# Shaping a helical minibinder against a DinB-like protein

The target is a DinB-like domain-containing protein from unclassified Acidobacteriota, and the sequence used may be one domain of it.

Target sequence: MADPTDELNVLREHLERYRGVTLQTLAMVPEEKLAWYPAIAQFSFGQQFFHIAQVEEFYSHGLFDADWDPARLAEPAGRLGREQLQQKLEAARRFTLDRLARLEAARLDAAVTVPNVPVSWPLRSWLWYLVEHEIHHKAQLAVYLRQIGLTPPFFAFVLPPGVRPDLR

Starting binder, 82 residues: SEDDTPEEQEEARRKLKKRFELIEYIVEEVNRFVPEDKQKEALKKYKEARRILAGGGLTTKEKVERLKDILLFLAMWVIFQQ

The predicted pose of the binder on its target:
Amino acid sequence: MADPTDELNVLREHLERYRGVTLQTLAMVPEEKLAWYPAIAQFSFGQQFFHIAQVEEFYSHGLFDADWDPARLAEPAGRLGREQLQQKLEAARRFTLDRLARLEAARLDAAVTVPNVPVSWPLRSWLWYLVEHEIHHKAQLAVYLRQIGLTPPFFAFVLPPGVRPDLR
Amino acid sequence: SEDDTPEEQEEARRKLKKRFELIEYIVEEVNRFVPEDKQKEALKKYKEARRILAGGGLTTKEKVERLKDILLFLAMWVIFQQ
């Protein structure tokens, strides 16, 4: 097992990498398609990006500052444009990375209970959930892109960063 | 409470209004995104929120705190369905 300082570095790298892919994905969506959704019970493109930022804001303010304001989780997405969605995604990540940079590595072992989840997990587990949640929605967004006739960004998440398969 | 300043009382009323508005909004999201059996539970939570709002035995601050749990419960359902 890597020591806690190495884990924080790896976590930060994943957060930065996947936010980069999320922003690249947002840049590909035509503005007029932000309101498009594949079915009535599914988020639109715009709602997907807003939701990614919204969940990050809720958990980061809660986990780092003990500020579990439900309004952060319940605020409507509205009809935000690409630039507003980009700003929201960037602001959410900026807060998370600022707090992560101040975190004492030993705090990763601290037991944390979050609202409405009746388990106590180490802080590391909740922080890696932010990575997992973004990957989950990135995968949904990749499917959305194909449904409107676009190719998702090439991303070798099966391979280490910077390593490309030999596809001859 | 009775000891609150007028400014504190007004802030509590503003929070109460906002939380109830968010509950109204999130129930609509449950009805759209969440399976039908959970929609019935959301209706029960909405009716509970209305009873809390109308209740004569609670201070505004107590109503705000009670609505917090309902709002979070419903919002988490929408998240878990996506």

The target's site includes a loop around Ile40 to Phe43, a helix bearing His51, Val55 and Phe58, and a largely nonpolar stretch from Trp68 to Pro76. Pro115 to Val117, His136, His137 and Gln140 also line it. The binder approaches mainly with its first and third helices.

All structures and outcomes here are computed, with each change's effect inferred from a predicted interface rather than measured. Each step alters the working design, meaning the best binder so far.

## The helices facing target Pro70 and Ala74

The first step combines Leu22→Met and Asp69→His. The binder's Leu22 rests against target Ala71, Ala74 and Glu75, while its Asp69 only grazes target Asn116. Predicted affinity decreases sharply, and the starting design stays. The variant cannot be placed reliably on the target, so its contacts cannot show which change is responsible.

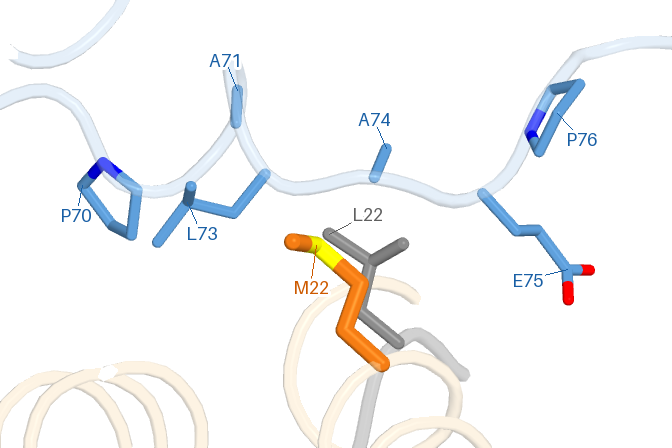
Leu22→Met, with the old side chain in gray, the new in orange, and target residues including Ala71, Ala74 and Glu75 in blue. Throughout, dashed lines are the polar contacts of just the one model drawn; the text goes by what most predictions agree on, which may be fewer bonds.

Leu72→Met alters a third-helix residue lying against target Phe58, Pro70, Pro115 and Asn116. The change is expected to help and enters the working design. Methionine trades Asn116 for target Trp68, while binder Ile26 and Phe80 now reach target Ala74 and Val117, respectively. A flexible, unbranched chain may follow this nonpolar surface more closely.

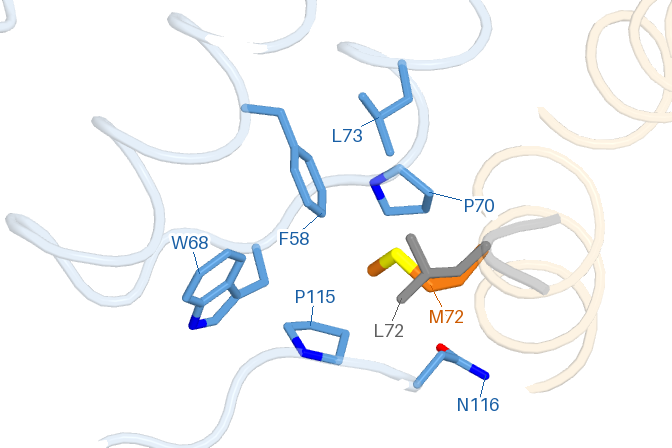
Leu72→Met among target Phe58, Trp68, Pro70 and Pro115.

Met72→Phe puts a ring where methionine meets target Phe58, Trp68, Pro70 and Pro115. This is a poorer predicted binder, so methionine stays. The ring keeps those partners and adds target Asn116, but binder Ile26 and Phe80 lose their new contacts. Its rigid bulk may shift how the binder sits.

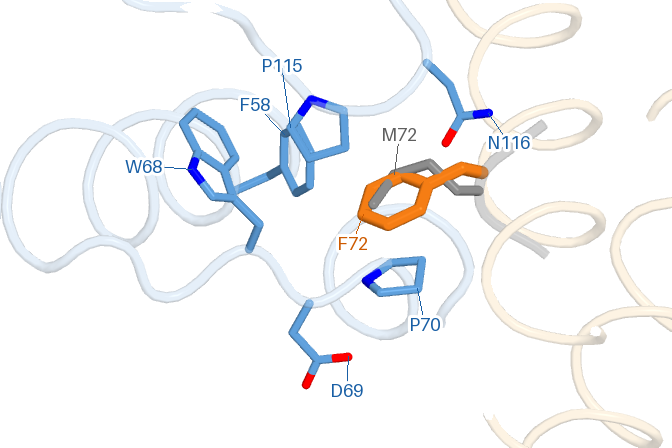
Met72→Phe with target Phe58, Trp68, Pro115 and Asn116.

In the first helix, Leu22→Gln replaces the side chain touching target Ala71, Ala74 and Glu75. It is predicted to be neutral and is not kept. Glutamine still covers both alanines. The salt bridge from binder Lys18 to target Glu75 gives way to one from binder Arg19 to target Asp69, perhaps an even exchange.

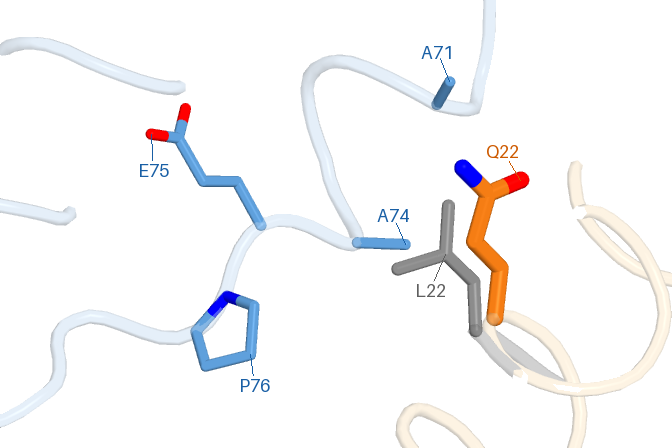
Leu22→Gln beside target Ala71, Ala74 and Glu75.

Leu71→Ile reshapes a third-helix side chain that contacts target Pro70 and Ala74. It is predicted to impair binding severely, and leucine remains. Isoleucine reaches only Pro70, and other contacts fall away, including binder Met72 with target Trp68. Since the two residues are isomers, the likely problem is branching closer to the backbone.

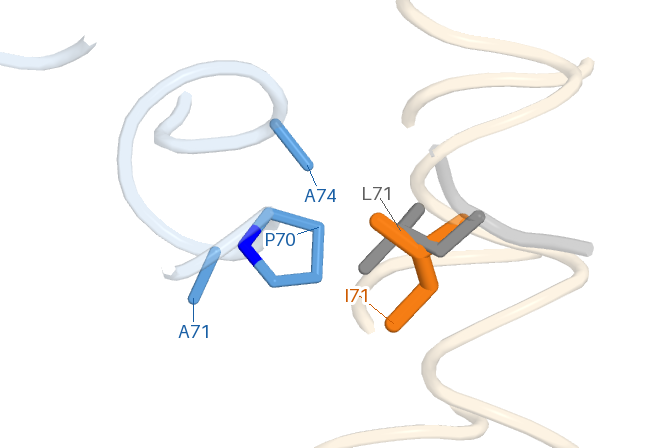
Leu71→Ile next to target Pro70, Ala71 and Ala74.

## The target's Ile40 loop and the nonpolar core

Lys18→Tyr and Arg32→Ile remove two charges from the first helix. Lys18 pairs with target Glu75, while Arg32 leans on target Ile40 and hydrogen-bonds to the backbone of Ile40 and Gln42. Together they are expected to hurt, and both are dropped. Tyrosine hardly reaches target Ala71, and isoleucine touches only target Ala41. Binder Phe80 and Gln82 also lose contacts, so the cost cannot be assigned to any one interaction.

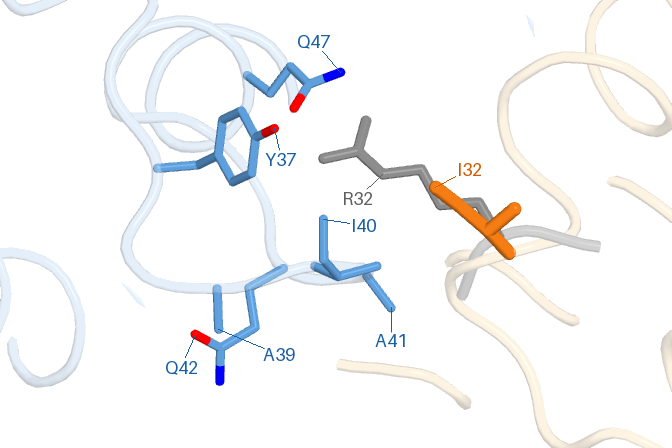
Arg32→Ile near target Ile40, Ala41 and Gln42.

Phe73→Thr and Ile79→Val shrink two third-helix residues. Phe73 merely brushes target Asn116, and Ile79 sits on target Val55 and Leu73. Predicted affinity increases, and both changes are carried forward. Valine keeps isoleucine's partners and adds target His51, while threonine remains marginal. Valine may fit more snugly, or shedding a little-used aromatic ring may help; this step cannot separate the two.

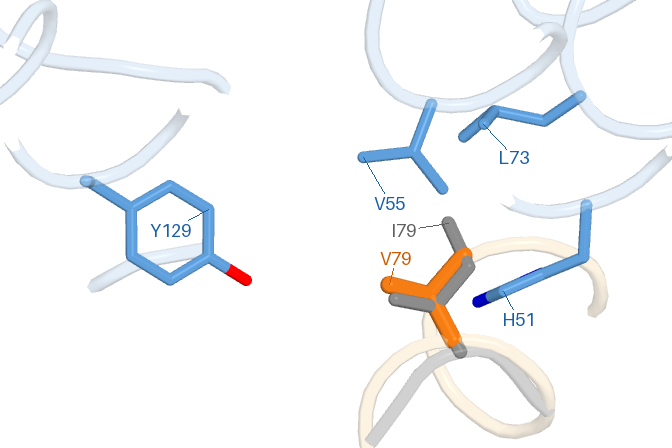
Ile79→Val against target His51, Val55 and Leu73.

Next come Lys18→Trp, at the salt bridge to target Glu75, and Met72→Gln, against target Phe58, Trp68, Pro70 and Pro115. The result is a much poorer predicted binder and is set aside. Tryptophan settles on target Ala71. Glutamine hydrogen-bonds to target Asn116 but leaves both aromatic rings. A polar amide probably suits that patch badly, though tryptophan may share the blame.

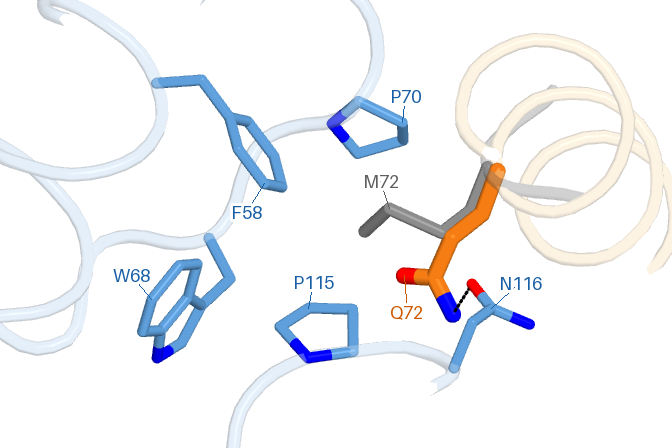
Met72→Gln with target Phe58, Trp68 and Asn116.

Phe33→Trp enlarges the first-helix ring resting on target Ala41, Gln42 and Phe43. This is predicted to be deleterious, so phenylalanine stays. Tryptophan has the same partners, but its neighbor Arg32 loses hold of the loop, suggesting that the larger ring disturbs the local fit.

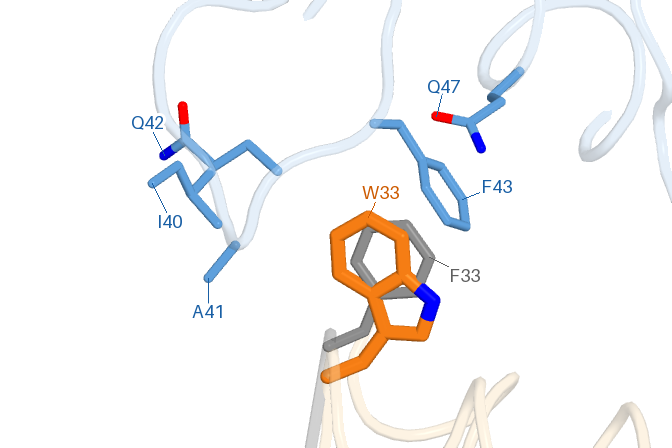
Phe33→Trp beside target Ala41, Gln42 and Phe43.

Ile26→Phe and Arg32→Leu replace a first-helix contact with target Ala74 and the hydrogen bonds to target Ile40 and Gln42. Predicted affinity hardly moves, and neither is adopted. Phenylalanine spans target Leu73 and Ala74, while leucine only skims target Ala41. Gains may offset losses, or both may be small.

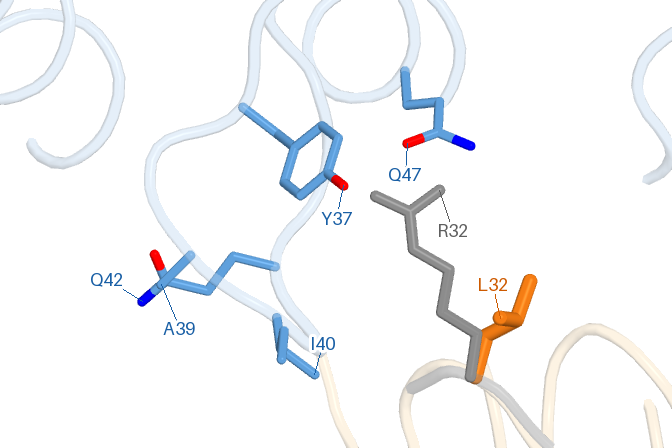
Arg32→Leu near target Tyr37, Ile40 and Gln42.

## Along target Asp69 to Glu75

Leu22→Val shortens the side chain covering target Ala71, Ala74 and Glu75, and Thr73→Arg alters a glancing contact with target Asn116. The pair is predicted to impair binding and is discarded. Valine scarcely reaches Ala74, binder Leu71 loses that alanine, and arginine gains nothing firm. Insufficient reach at position 22 is plausible, although it is not tested alone.

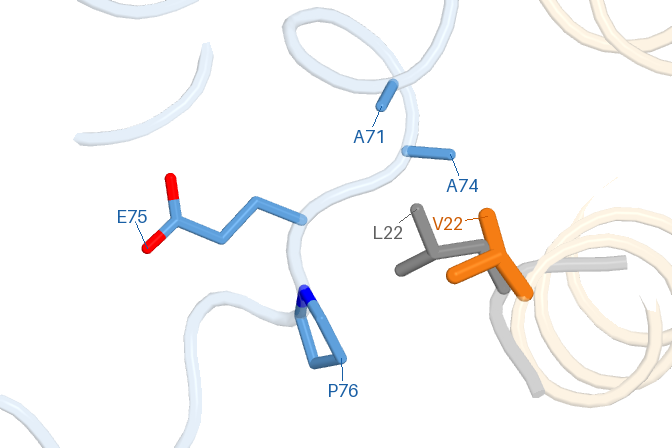
Leu22→Val facing target Ala71, Ala74 and Glu75.

Ala75→Leu adds bulk where the third helix meets target Leu73. Predicted affinity decreases steeply, and alanine stays. Leucine touches target Pro70, Leu73 and Ala74, but binder Leu71 loses Ala74 and binder Lys68 loses a hydrogen bond to the backbone of target Trp68. The larger side chain probably wedges the surfaces apart, despite making more contacts itself.

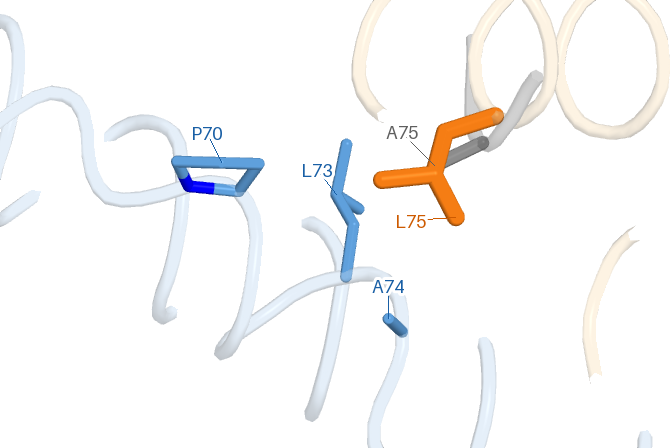
Ala75→Leu against target Pro70, Leu73 and Ala74.

Arg19→Tyr changes a first-helix residue with no consistent target partner. It is predicted to be beneficial and joins the working design. Tyrosine hydrogen-bonds to target Asp69, and the backbone of binder Gln82 regains a bond to target Gln140. The stiff ring may hold its hydroxyl ready for the carboxylate. The gain comes even though binder Lys18 loses its salt bridge.

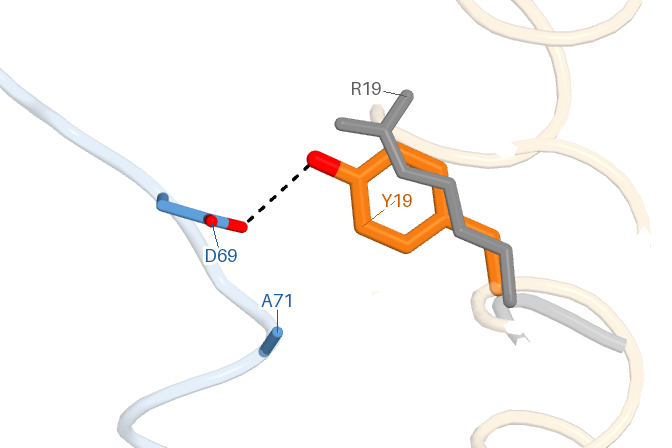
Arg19→Tyr with target Asp69 and Ala71.

## The flanking loops and the target's Leu73 patch

Arg32→Gln alone replaces the residue bonded to the backbone of target Ile40 and Gln42. The change is expected to make little difference, and arginine is retained. Glutamine simply rests on target Ala41, which suggests those hydrogen bonds are dispensable.

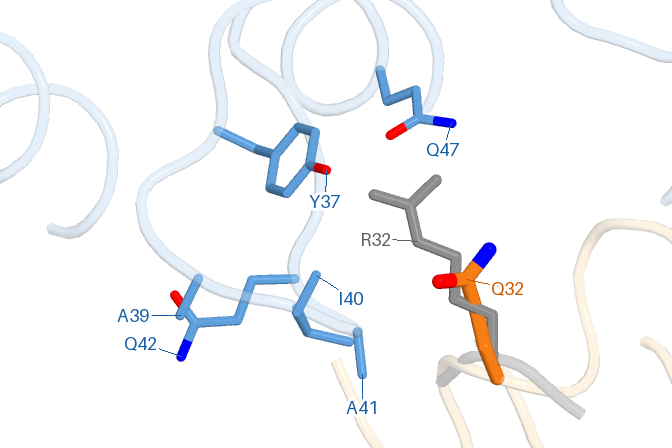
Arg32→Gln beside target Ile40, Ala41 and Gln42.

Tyr25→Gln and Phe33→Lys remove two first-helix rings, one on target Pro76 and the other on target Ala41, Gln42 and Phe43. They are expected to hurt, so both rings stay. Glutamine finds no lasting partner, and lysine only grazes target Ala41 and Gln47. Lost nonpolar packing is the likely cause, with each ring's share unknown.

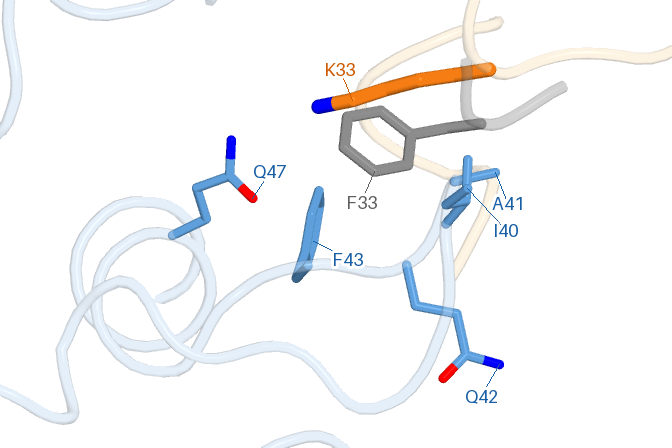
Phe33→Lys near target Ala41, Phe43 and Gln47.

Phe80→Tyr adds a hydroxyl to the third-helix ring touching target Val117. Predicted affinity is about unchanged, and the working design stands. Tyrosine meets Val117 only lightly, so close packing here may matter little.

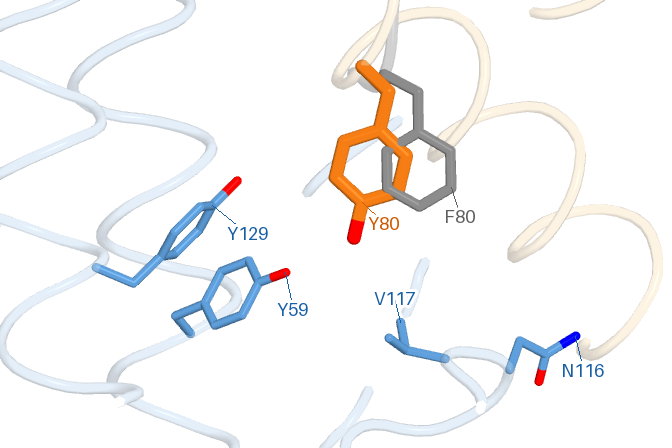
Phe80→Tyr among target Tyr59, Val117 and Tyr129.

Gln82→Val alters the binder's C-terminal residue, which lies on target Phe43 and bonds through its backbone to target His136 and Gln140. It is predicted to be neutral and is left out. Valine keeps these interactions and adds target His51 and His137. The backbone, common to both residues, may do most of the work.

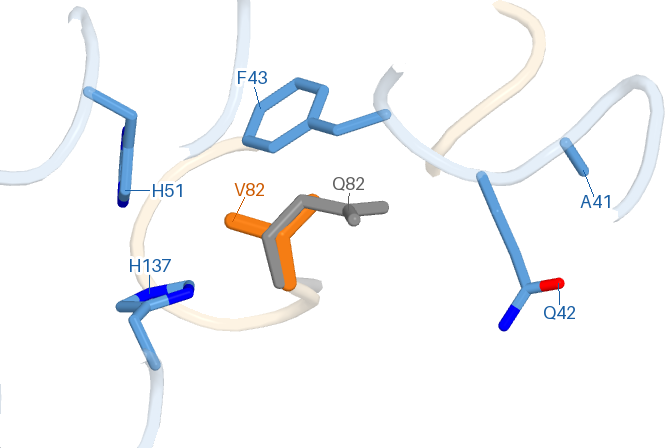
Gln82→Val with target Phe43, His51 and His137.

Lys18→Arg and Ala75→Gln change a residue now just brushing target Ala71 and one seated on target Leu73. This variant is a poorer predicted binder and is not kept. Arginine restores the salt bridge to target Glu75 and glutamine reaches target Leu73 and Ala74, but binder Met76 and Ile26 lose their contacts with that pair. Crowding at position 75 would echo the leucine result, though the two changes are not separated.

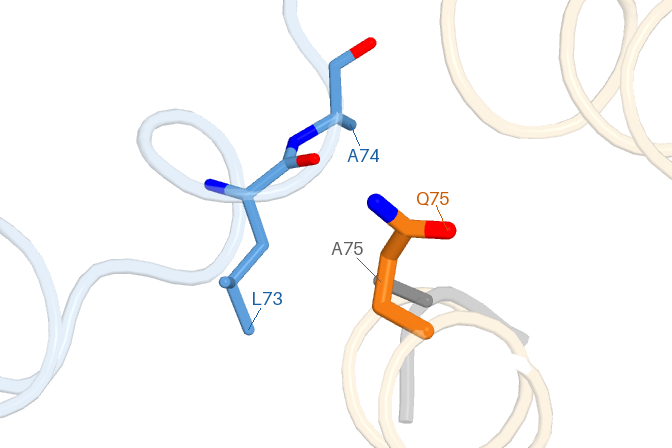
Ala75→Gln against target Leu73 and Ala74.

## The interface as a whole

The best design carries Arg19→Tyr, Leu72→Met, Phe73→Thr and Ile79→Val. It is a far better predicted binder than the start, with a confidently modelled interface.

Final sequence: SEDDTPEEQEEARRKLKKYFELIEYIVEEVNRFVPEDKQKEALKKYKEARRILAGGGLTTKEKVERLKDILMTLAMWVVFQQ

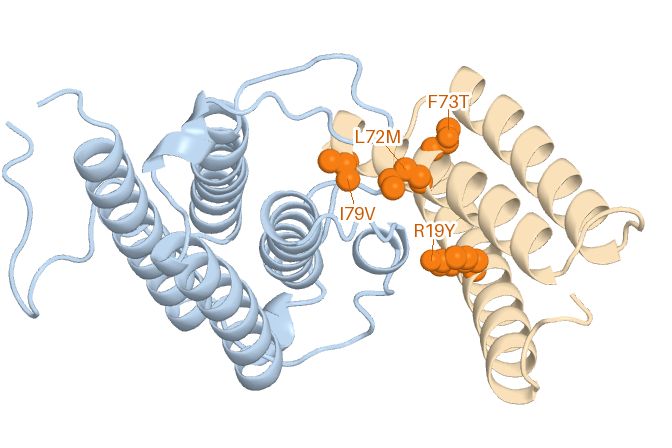
The final complex, with the target in pale blue, the binder in pale orange and the side chains that differ from the start as orange spheres.

The predictions favor a closely fitted, nonpolar third helix on the binder: leucine at 71, flexible methionine at 72 against target Phe58 and Trp68, and small alanine at 75 against target Leu73. Binder Val79 is favored together with Thr73, which hydrogen-bonds to target Asn116 in the final model. On the first helix, they favor Tyr19 bonding to target Asp69, enough reach at 22 to cover target Ala71 and Ala74, and retaining the rings of binder Tyr25 and Phe33.

Binder positions 32, 80 and 82 tolerate the single changes tried, and the salt bridge from 18 appears optional. The predictions disfavor branching near the backbone at 71, a ring at 72, and added bulk at 33 or 75. Paired changes also caution against polar side chains at 33 and 72.